Fitting a nanobody to an antibiotic biosynthesis monooxygenase

The surface covered by this nanobody had two parts: a helical stretch rich in polar and charged side chains, and a neighbouring patch of strand where cysteine, proline and isoleucine offered nonpolar packing beside an arginine. A loop added a glutamate. The target was an antibiotic biosynthesis monooxygenase from an Acidobacteriota bacterium, or possibly one domain of it. All structures and binding outcomes here were computed, not measured.

Target sequence: MKDEPNIARLWTGQTTHQEAEAYYRHVREKVIPKLKEIEGHKAAYVLCRPIGERIEFLVMTVWDSMTSIRKFAGAEAERAVVAPEAKAVLFSFDEFVRHYEILS

Starting nanobody sequence: EVQLVESGGGVVQPGGSLRLSCVASRITFILLMVAWYRQTPGNQRDWLATIFSTGSTSYADSVKGRFTVSRDNAKNTVYLQMNSLRPEDTALYYCRDIARSYWGQGTLVTVSS

Computed backbone of the complex, before any changes:
């Protein structure tokens, strides 16, 4: 199975500065642990940068296949999975994600 | 166990200045994105300023031009320079790294004549 590349799944969302810690705590405590339970999940990276008066988070998860991603995201794999707890603290967010083949 | 520790508070006259410091209790924890907040009795904590490890900063409108957040990465320390202090700046001041879930005890700033 070395011949299939891993897949990166990228999602972005924004919070206010007031809500940024609550959002990251949700990701750290609820999202990442659930991902680790899914066979085929390889890694998660949570990146952030300032954008205007807000903070943008980029969540990049790495998977061994689209089949594994569908275990997490369901049949409409390009649709973002955003829990109600995250929606409560997000200012805005992607409704759809992008998937990339990892070449190196 | 890592906590952020605030210091530098005190009593100052209106128009005065204070510099607050924020450090991690363990040197192995590098501060990433640090924000300052303040709280008065009976109210929720208000965000004041944020600094990223890159040095980028953001400020709440209530403190722009009067407060400056800065960092010294070599000392793993974040500062809040507060100038032109007003009685309404009297509060308990806290810092927090986004990766940390705990609030420290804060440092009290009292502005009174």
């Amino acid at each position: 199975m070395k011949d299939e590349p891993n897949i990166a799944r990228l999602w972005t969302g924004q919070t206010t500065h007031q809500e940024a810690e609550a959002y990251y705590r949700h990701v750290r405590e609820k999202v990442i642990p659930k991902l680790k339970e899914i066979e085929g999940h390889k890694a998660a990276y949570v990146l952030c940068r300032p954008i205007g008066e807000r903070i943008e988070f980029l969540v990049m998860t790495v998977w061994d296949s689209m089949t594994s991603i569908r275990k997490f995201a369901g049949a409409e794999a390009e649709r973002a999975v955003v829990a109600p707890e995250a929606k409560a603290v997000l200012f805005s967010f992607d409704e759809f994600v992008r998937h990339y083949e990892i070449l190196s | 166990e890592v906590q952020l520790v605030e210091s530098g508070g005190g009593v100052v006259q209106p128009g005065g200045s204070l510099r607050l410091s924020c450090v991690a209790s363990r040197i192995t924890f590098i501060l990433l994105m640090v924000a300052w907040y303040r709280q008065t009795p009976g109210n929720q904590r208000d965000w004041l300023a944020t600094i990223f490890s890159t040095g980028s900063t953001s400020y709440a409108d209530s403190v722009k031009g009067r407060f400056t957040v800065s960092r010294d990465n070599a000392k793993n320390t974040v500062y809040l320079q507060m100038n032109s202090l007003r009685p309404e700046d009297t509060a308990l001041y806290y810092c927090r790294d986004i990766a940390r879930s705990y609030w420290g005890q804060g440092t009290l700033v009292t502005v009174s004549s």

Residues are numbered sequentially along each chain, without an antibody numbering scheme. In the starting model, the nanobody used all three binding loops, CDR1 to CDR3, and part of its framework. Its Met33 and Phe52 lay on the target's strands, while its Arg45, Trp47, Thr50 and Ser58 gathered around target His17 and Gln18. CDR3 ran along the target's helical surface from Ala20 to Arg28. A script chose the mutations, making each variant from the best nanobody so far, called the working design.

Variant 1. With Met33Val, Ile98Asn, Ala99Tyr and Ser101Met, the predicted interaction lost a great deal of strength against the working design. The original residues had packed against target Ile55 and a patch around Tyr24, and supplied hydrogen bonds to target Arg28. The variant could not be placed reliably on the target, and no single mutation could be blamed.

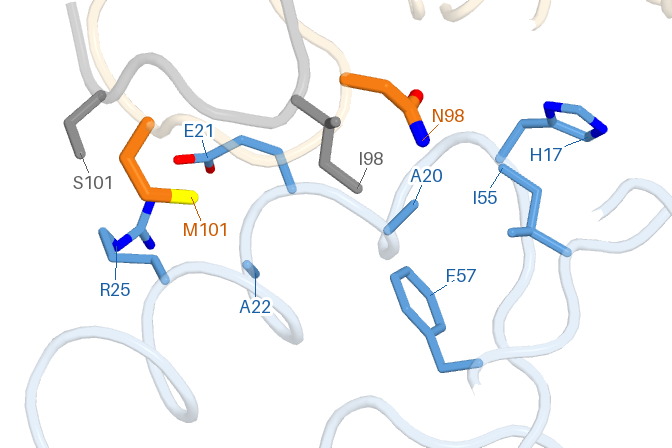
Ile98Asn and Ser101Met, laid onto the earlier pose near target Ala20, Glu21 and Arg25, with old side chains gray, new ones orange and target residues blue. Each close-up shows one of several predicted models, with close polar atoms joined by dashes; a bond that most other predictions lack is treated as absent in the text.

Variant 2. With Phe52Arg introduced in CDR2, the computed affinity for the target fell sharply. The phenylalanine ring had rested on target Arg49, Pro50 and Ile55, whereas the arginine version found no dependable binding position. A flexible, positive side chain was probably a poor substitute on this largely nonpolar patch, especially beside another arginine.

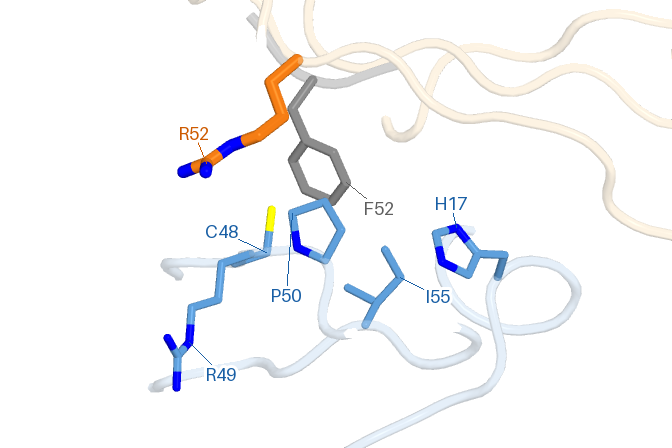
Phe52Arg beside target Arg49, Pro50 and Ile55.

Variant 3. The Phe52Tyr mutant was expected to bind less avidly than the working design. Tyrosine kept target Arg49 and Pro50 but lost Ile55. Binder Met33 picked up target Cys48, while CDR3 gave up packing on target Tyr24 and Phe57 and a hydrogen bond to Arg28. Making room for the added hydroxyl may have disturbed the fit well beyond the ring.

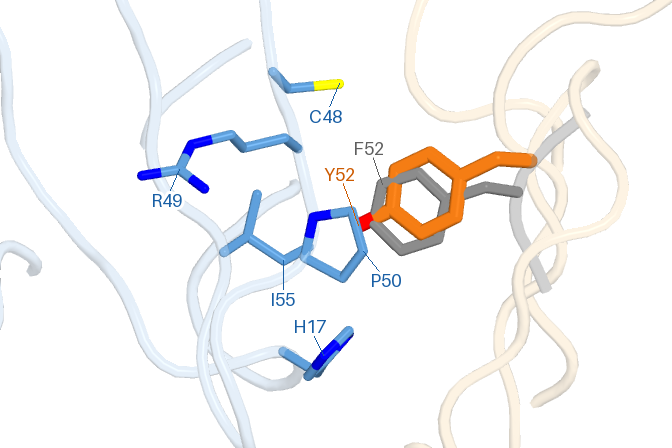
Phe52Tyr with target Cys48, Arg49, Pro50 and Ile55.

Variant 4. Met33Glu, Thr50Ala, Phe52Ala and Ile98Thr together appeared to leave predicted affinity far lower. No trustworthy complex emerged. Three hydrophobic side chains that had lain on the target's strands and helix became charged, smaller or polar, and binder position 50 lost the hydroxyl suited to bonding with target His17. Any of these changes could have contributed.

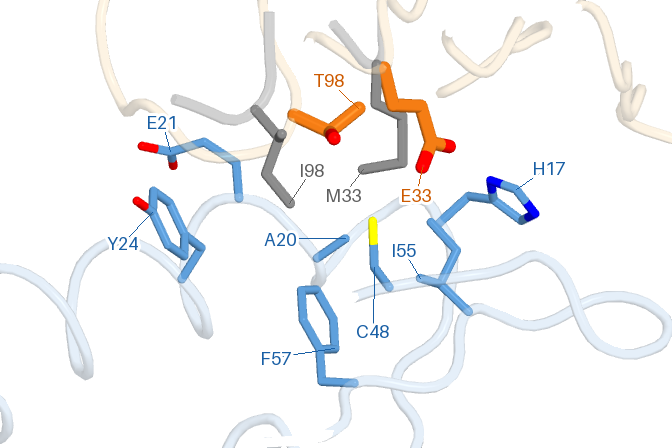
Ile98Thr and Met33Glu, laid onto the earlier pose near target Ala20, Tyr24 and Ile55.

Variant 5. Relative to the working design, Ser58Leu in CDR2 made the modelled interaction weaker. Leucine packed against target His17 as serine had, but the binder's Arg45 and Trp47 lost their backbone hydrogen bonds to target Gln18, and Trp47 stopped packing there too. The bulkier side chain may have nudged the framework away from the helix.

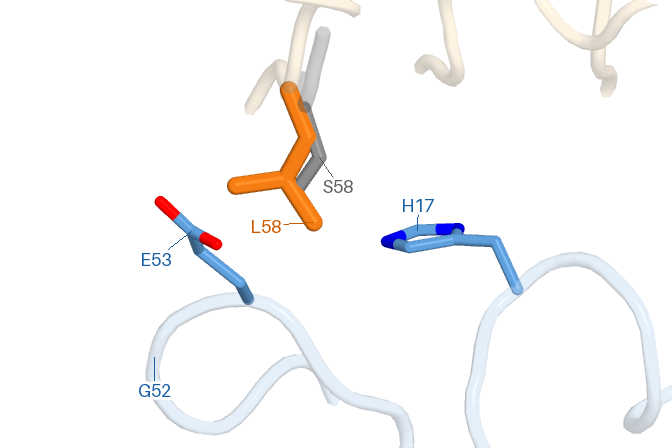
Ser58Leu near target His17, Gly52 and Glu53.

Variant 6. The predicted interaction of the Ile98Val variant lost strength against the working design. This CDR3 isoleucine had reached target Ala20, Glu21, Tyr24 and Phe57, while valine, one carbon smaller, held only Tyr24. New contacts from binder Met33 to target Cys48 and from binder Ser58 to target His17 apparently could not make up for the reduced packing.

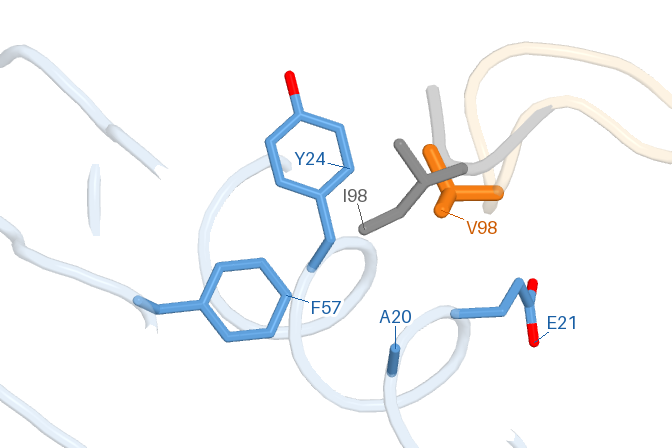
Ile98Val among target Ala20, Glu21, Tyr24 and Phe57.

Variant 7. With Phe52His, Ser56Lys, Ser58Gln and Ala99Pro introduced, computed affinity fell steeply. The model settled on no reliable arrangement. Proline lacks a backbone NH and restricts loop shape, so it may have disrupted the backbone hydrogen bond from binder position 99 to target Arg28. The three CDR2 mutations, around target Pro50 and His17, were also plausible causes.

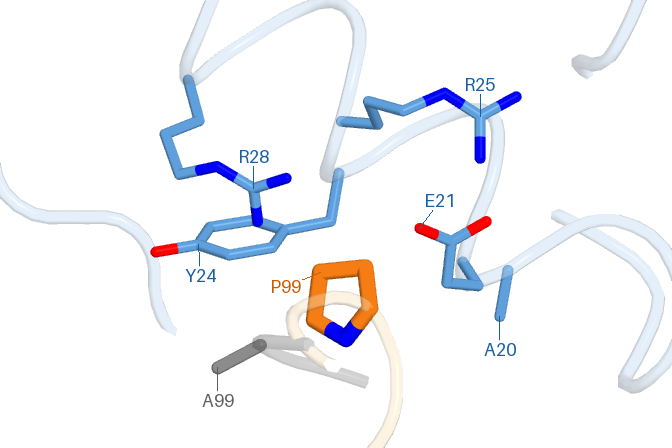
Ala99Pro, laid onto the earlier pose near target Tyr24, Arg25 and Arg28.

Variant 8. The mutant carrying Thr50Gly, Phe52Tyr, Arg100His and Ser101Val was expected to bind far less avidly than the working design. It replaced residues that had hydrogen bonded to target His17 and Arg28, and its own placement was too uncertain to read. Phe52Tyr alone had cost less, suggesting that the other mutations added to the damage.

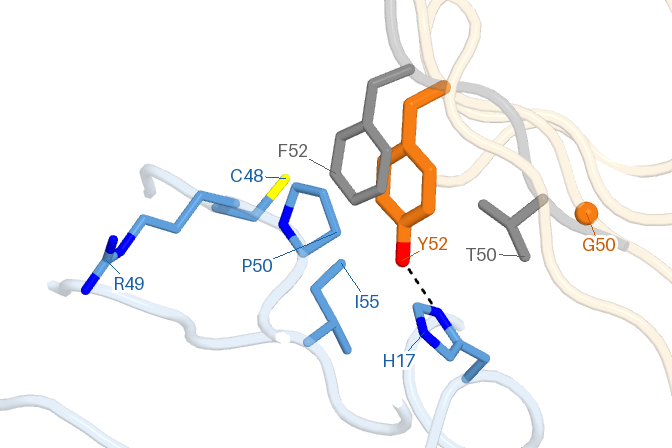
Phe52Tyr and Thr50Gly near target His17, Pro50 and Ile55.

Variant 9. Arg100Gln in CDR3 appeared to leave predicted affinity higher, and it was carried forward. Arginine had only grazed target Glu21 and Arg28, and glutamine grazed Arg28 alone. Removing a positive charge near that target arginine may have helped, but the contacts offered no clear explanation, and binder Ile98 even lost its packing against target Phe57.

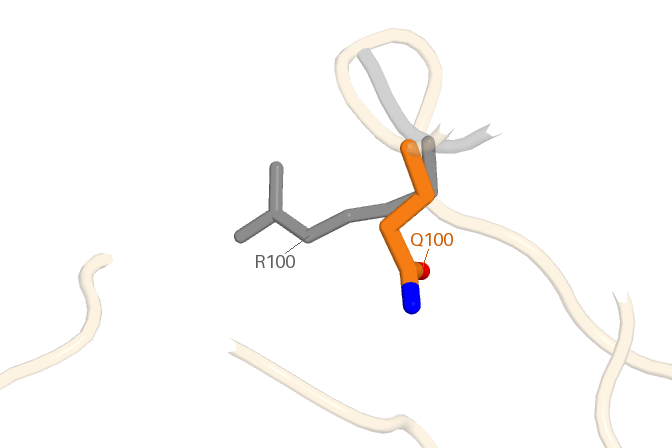
Arg100Gln, with no target residue close enough to be drawn.

Variant 10. Relative to the new working design, Ser101Lys made the modelled interaction stronger, and it too was kept. Serine had formed a hydrogen bond to target Arg28, which lysine merely brushed. That change did not account for the gain, though it suggested that the bond was dispensable and that CDR3 could tolerate positive charge here.

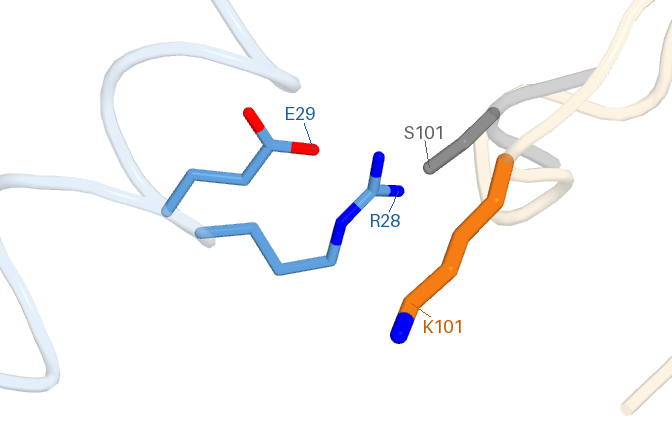
Ser101Lys near target Arg28 and Glu29.

Variant 11. The predicted interaction of the Ser53Leu variant lost strength against the working design. Neither residue at this CDR2 position touched the target consistently, so the effect was presumably indirect. Binder Tyr37 gained contacts with target His17 and Gln18, but binder Trp47 lost its backbone hydrogen bond there and binder Ser58 its packing. Binder Asp61 also came close to the similarly negative target Glu53.

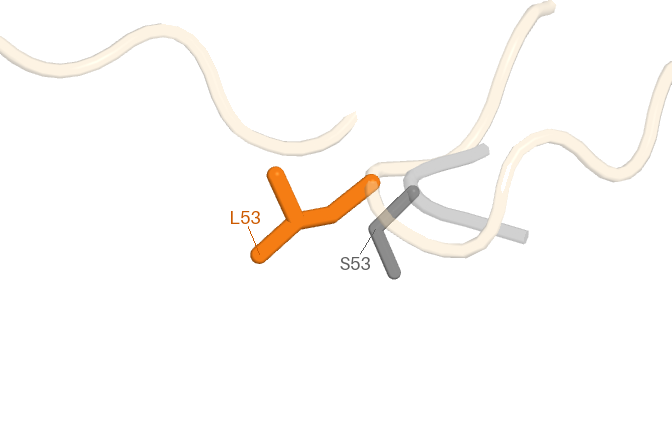
Ser53Leu, with no target residue near enough to appear.

Variant 12. With Ile98Thr introduced alone, computed affinity fell a long way. Isoleucine had been seated against target Ala20, Glu21 and Tyr24, while threonine made only glancing contact with Glu21. Binder Ser58 also came off target His17. Threonine resembles valine in shape but carries a hydroxyl, so it was probably both too short and too polar for this site.

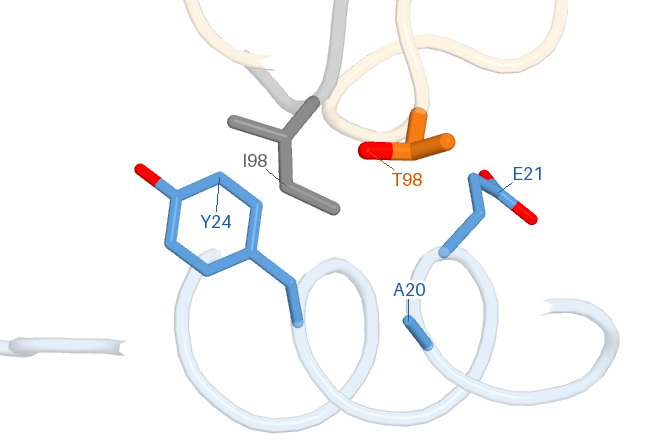
Ile98Thr beside target Ala20, Glu21 and Tyr24.

Variant 13. The Phe52Lys mutant was expected to bind much less avidly than the working design. By this stage phenylalanine covered target Cys48, Arg49, Pro50 and Ile55, of which lysine retained just Pro50. The nanobody shifted, separating its Trp47 from target Gln18 and its Ser58 from target His17, although its Tyr37 moved in. A slender, charged chain apparently could not replace the broad ring.

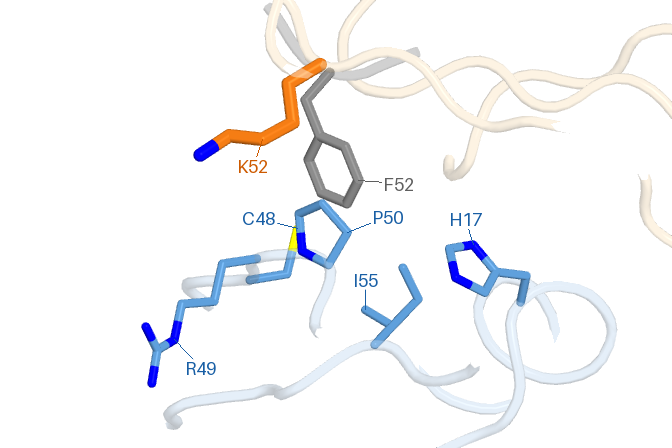
Phe52Lys with target Cys48, Arg49, Pro50 and Ile55.

Variant 14. Phe52Val, Ile98Leu, Ala99Val and Gln100Gly appeared to leave predicted affinity much lower. The nanobody changed position, with its Val52 holding only target Pro50 and its Leu98 lying against target His17, Ala20 and Ile55. Binder Val99 packed against target Tyr24 and lacked the backbone hydrogen bond to Arg28. With both parts of the interface rearranged, the loss could not be assigned to one mutation.

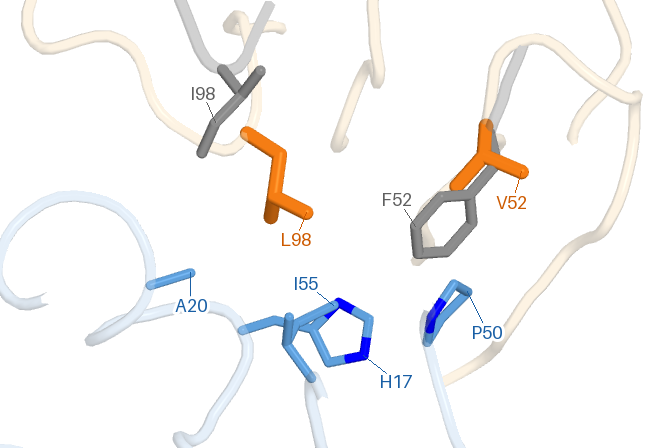
Ile98Leu and Phe52Val near target His17, Ala20, Pro50 and Ile55, with the old binder laid onto the new pose.

Variant 15. Relative to the working design, Ile98Leu alone made the modelled interaction weaker. Leucine kept target Ala20 and Tyr24 and exchanged Glu21 for Phe57. Elsewhere, binder Ser58 left target His17, and binder Asp61 approached target Glu53. Since leucine matches isoleucine in size and is similarly hydrophobic, the position of the side chain's branch probably mattered.

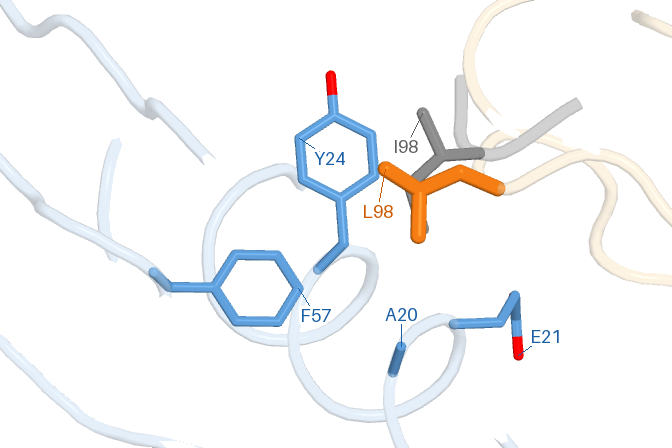
Ile98Leu among target Ala20, Glu21, Tyr24 and Phe57.

Variant 16. With Thr28Ser, Arg96His, Ala99Arg and Lys101Leu, the predicted interaction gained strength, and all four entered the working design. Binder Leu101 packed against target Arg28, which lysine had only skimmed, and binder Arg99 preserved the backbone hydrogen bond to it. Binder position 96 gave up its salt bridge to target Glu21, against which framework Trp103 now packed. The binder's own residue 28 made no lasting contact before or after. New packing may have outweighed the lost salt bridge, but no mutation was tested separately.

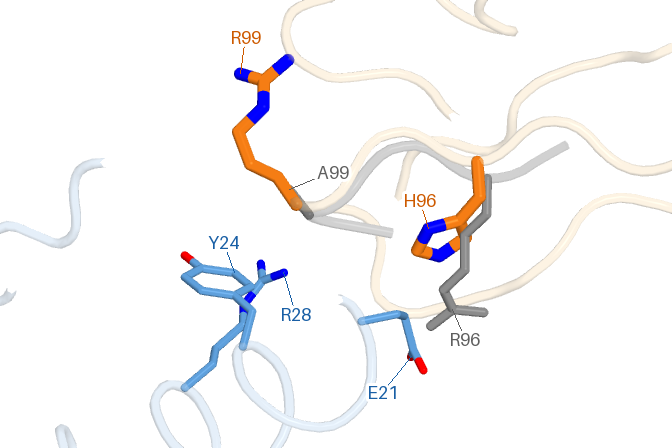
Arg96His and Ala99Arg near target Glu21, Tyr24 and Arg28.

Variant 17. With Arg99Met introduced, computed affinity dropped sharply. Methionine settled against target Tyr24, the backbone hydrogen bond to target Arg28 disappeared, and binder Ile98 lost target Ala20. Valine at position 99 had made the same exchange of bond for packing in variant 14. A hydrophobic side chain larger than alanine may have drawn the loop toward Tyr24 and out of its bonding geometry.

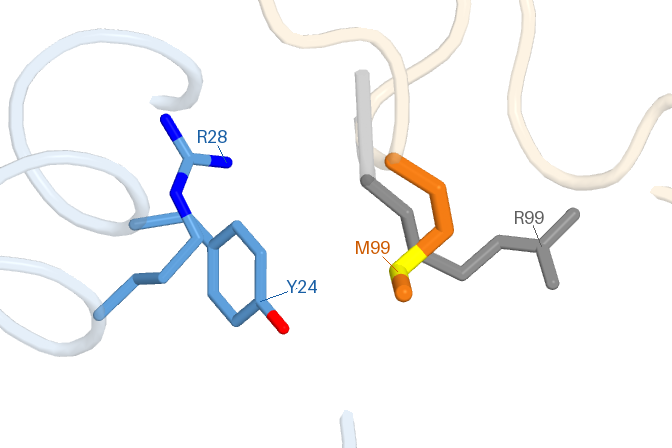
Arg99Met beside target Tyr24 and Arg28.

Variant 18. The Phe52Lys mutant, made this time from the updated working design, was expected to bind far less avidly. Without the ring on target Cys48, Arg49, Pro50 and Ile55, no convincing complex formed in the model. The revised CDR3 had evidently not reduced the nanobody's dependence on that patch.

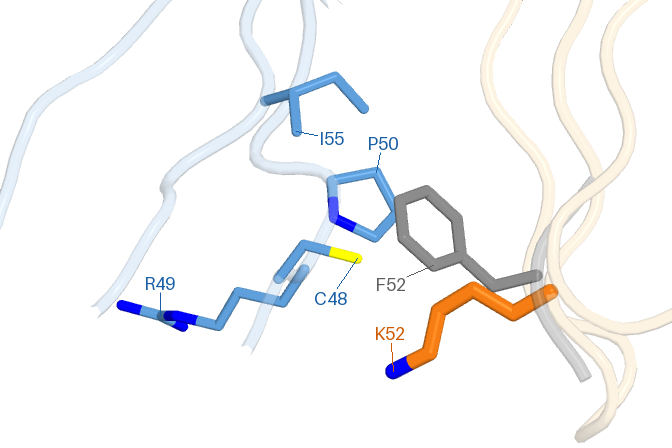
Phe52Lys near target Cys48, Arg49, Pro50 and Ile55.

Variant 19. Ser58Gly appeared to leave predicted affinity about where it was, and the working design kept serine. Serine by now both packed against and hydrogen bonded to target His17, which glycine scarcely reached. Together with the earlier leucine result, this suggested that staying small mattered more at binder position 58 than making those contacts.

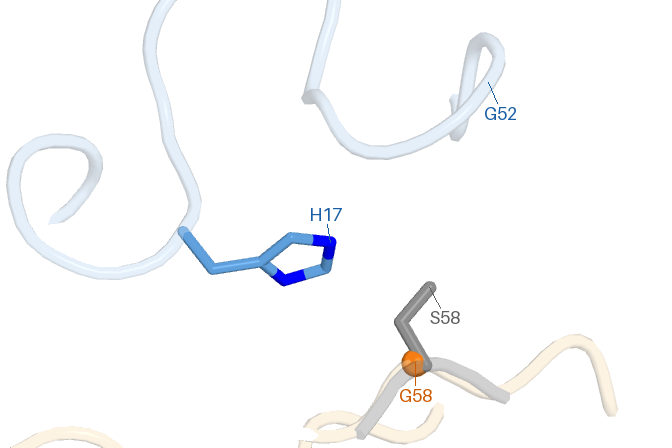
Ser58Gly near target His17 and Gly52.

The best design overall was variant 16, which differed from the start by Thr28Ser, Arg96His, Ala99Arg, Arg100Gln and Ser101Leu. It was predicted to bind far better than the starting nanobody, and its interface was modelled with confidence.

Final nanobody sequence: EVQLVESGGGVVQPGGSLRLSCVASRISFILLMVAWYRQTPGNQRDWLATIFSTGSTSYADSVKGRFTVSRDNAKNTVYLQMNSLRPEDTALYYCHDIRQLYWGQGTLVTVSS

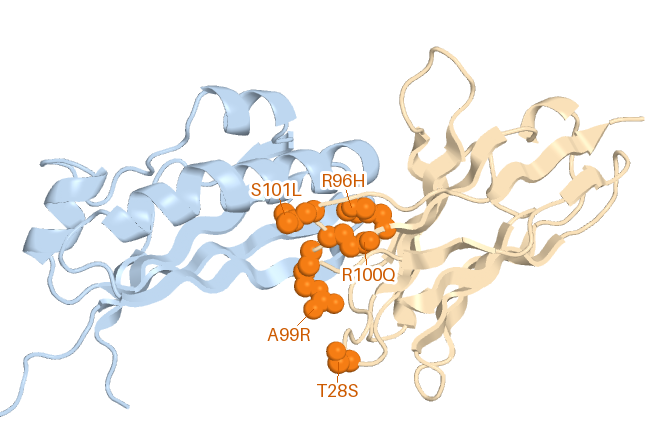
The whole final complex, with the target pale blue, the binder pale orange and side chains that differ from the start as orange spheres.

Against this target, the predictions favored two hydrophobic anchors on the binder: phenylalanine at position 52, spread over target Cys48, Arg49, Pro50 and Ile55, and isoleucine at 98, against target Ala20, Glu21 and Tyr24. Even close relatives fared worse. Around target His17 and Gln18, the best design retained binder Arg45, Trp47 and Thr50 with a small residue at 58, while its Met33 stayed on target Ile55.

Near target Arg28, the predictions favored a residue at binder position 99 that preserved the backbone hydrogen bond, as alanine and arginine did. The neighbouring positions offered room to improve, with glutamine at 100 and a longer side chain at 101, either lysine or, alongside other mutations, leucine. A salt bridge to target Glu21 was not required. The changes to avoid, according to the models, were positive charge at binder position 52, a shorter, polar or differently branched side chain at 98, leucine at 53 or 58, and methionine at 99.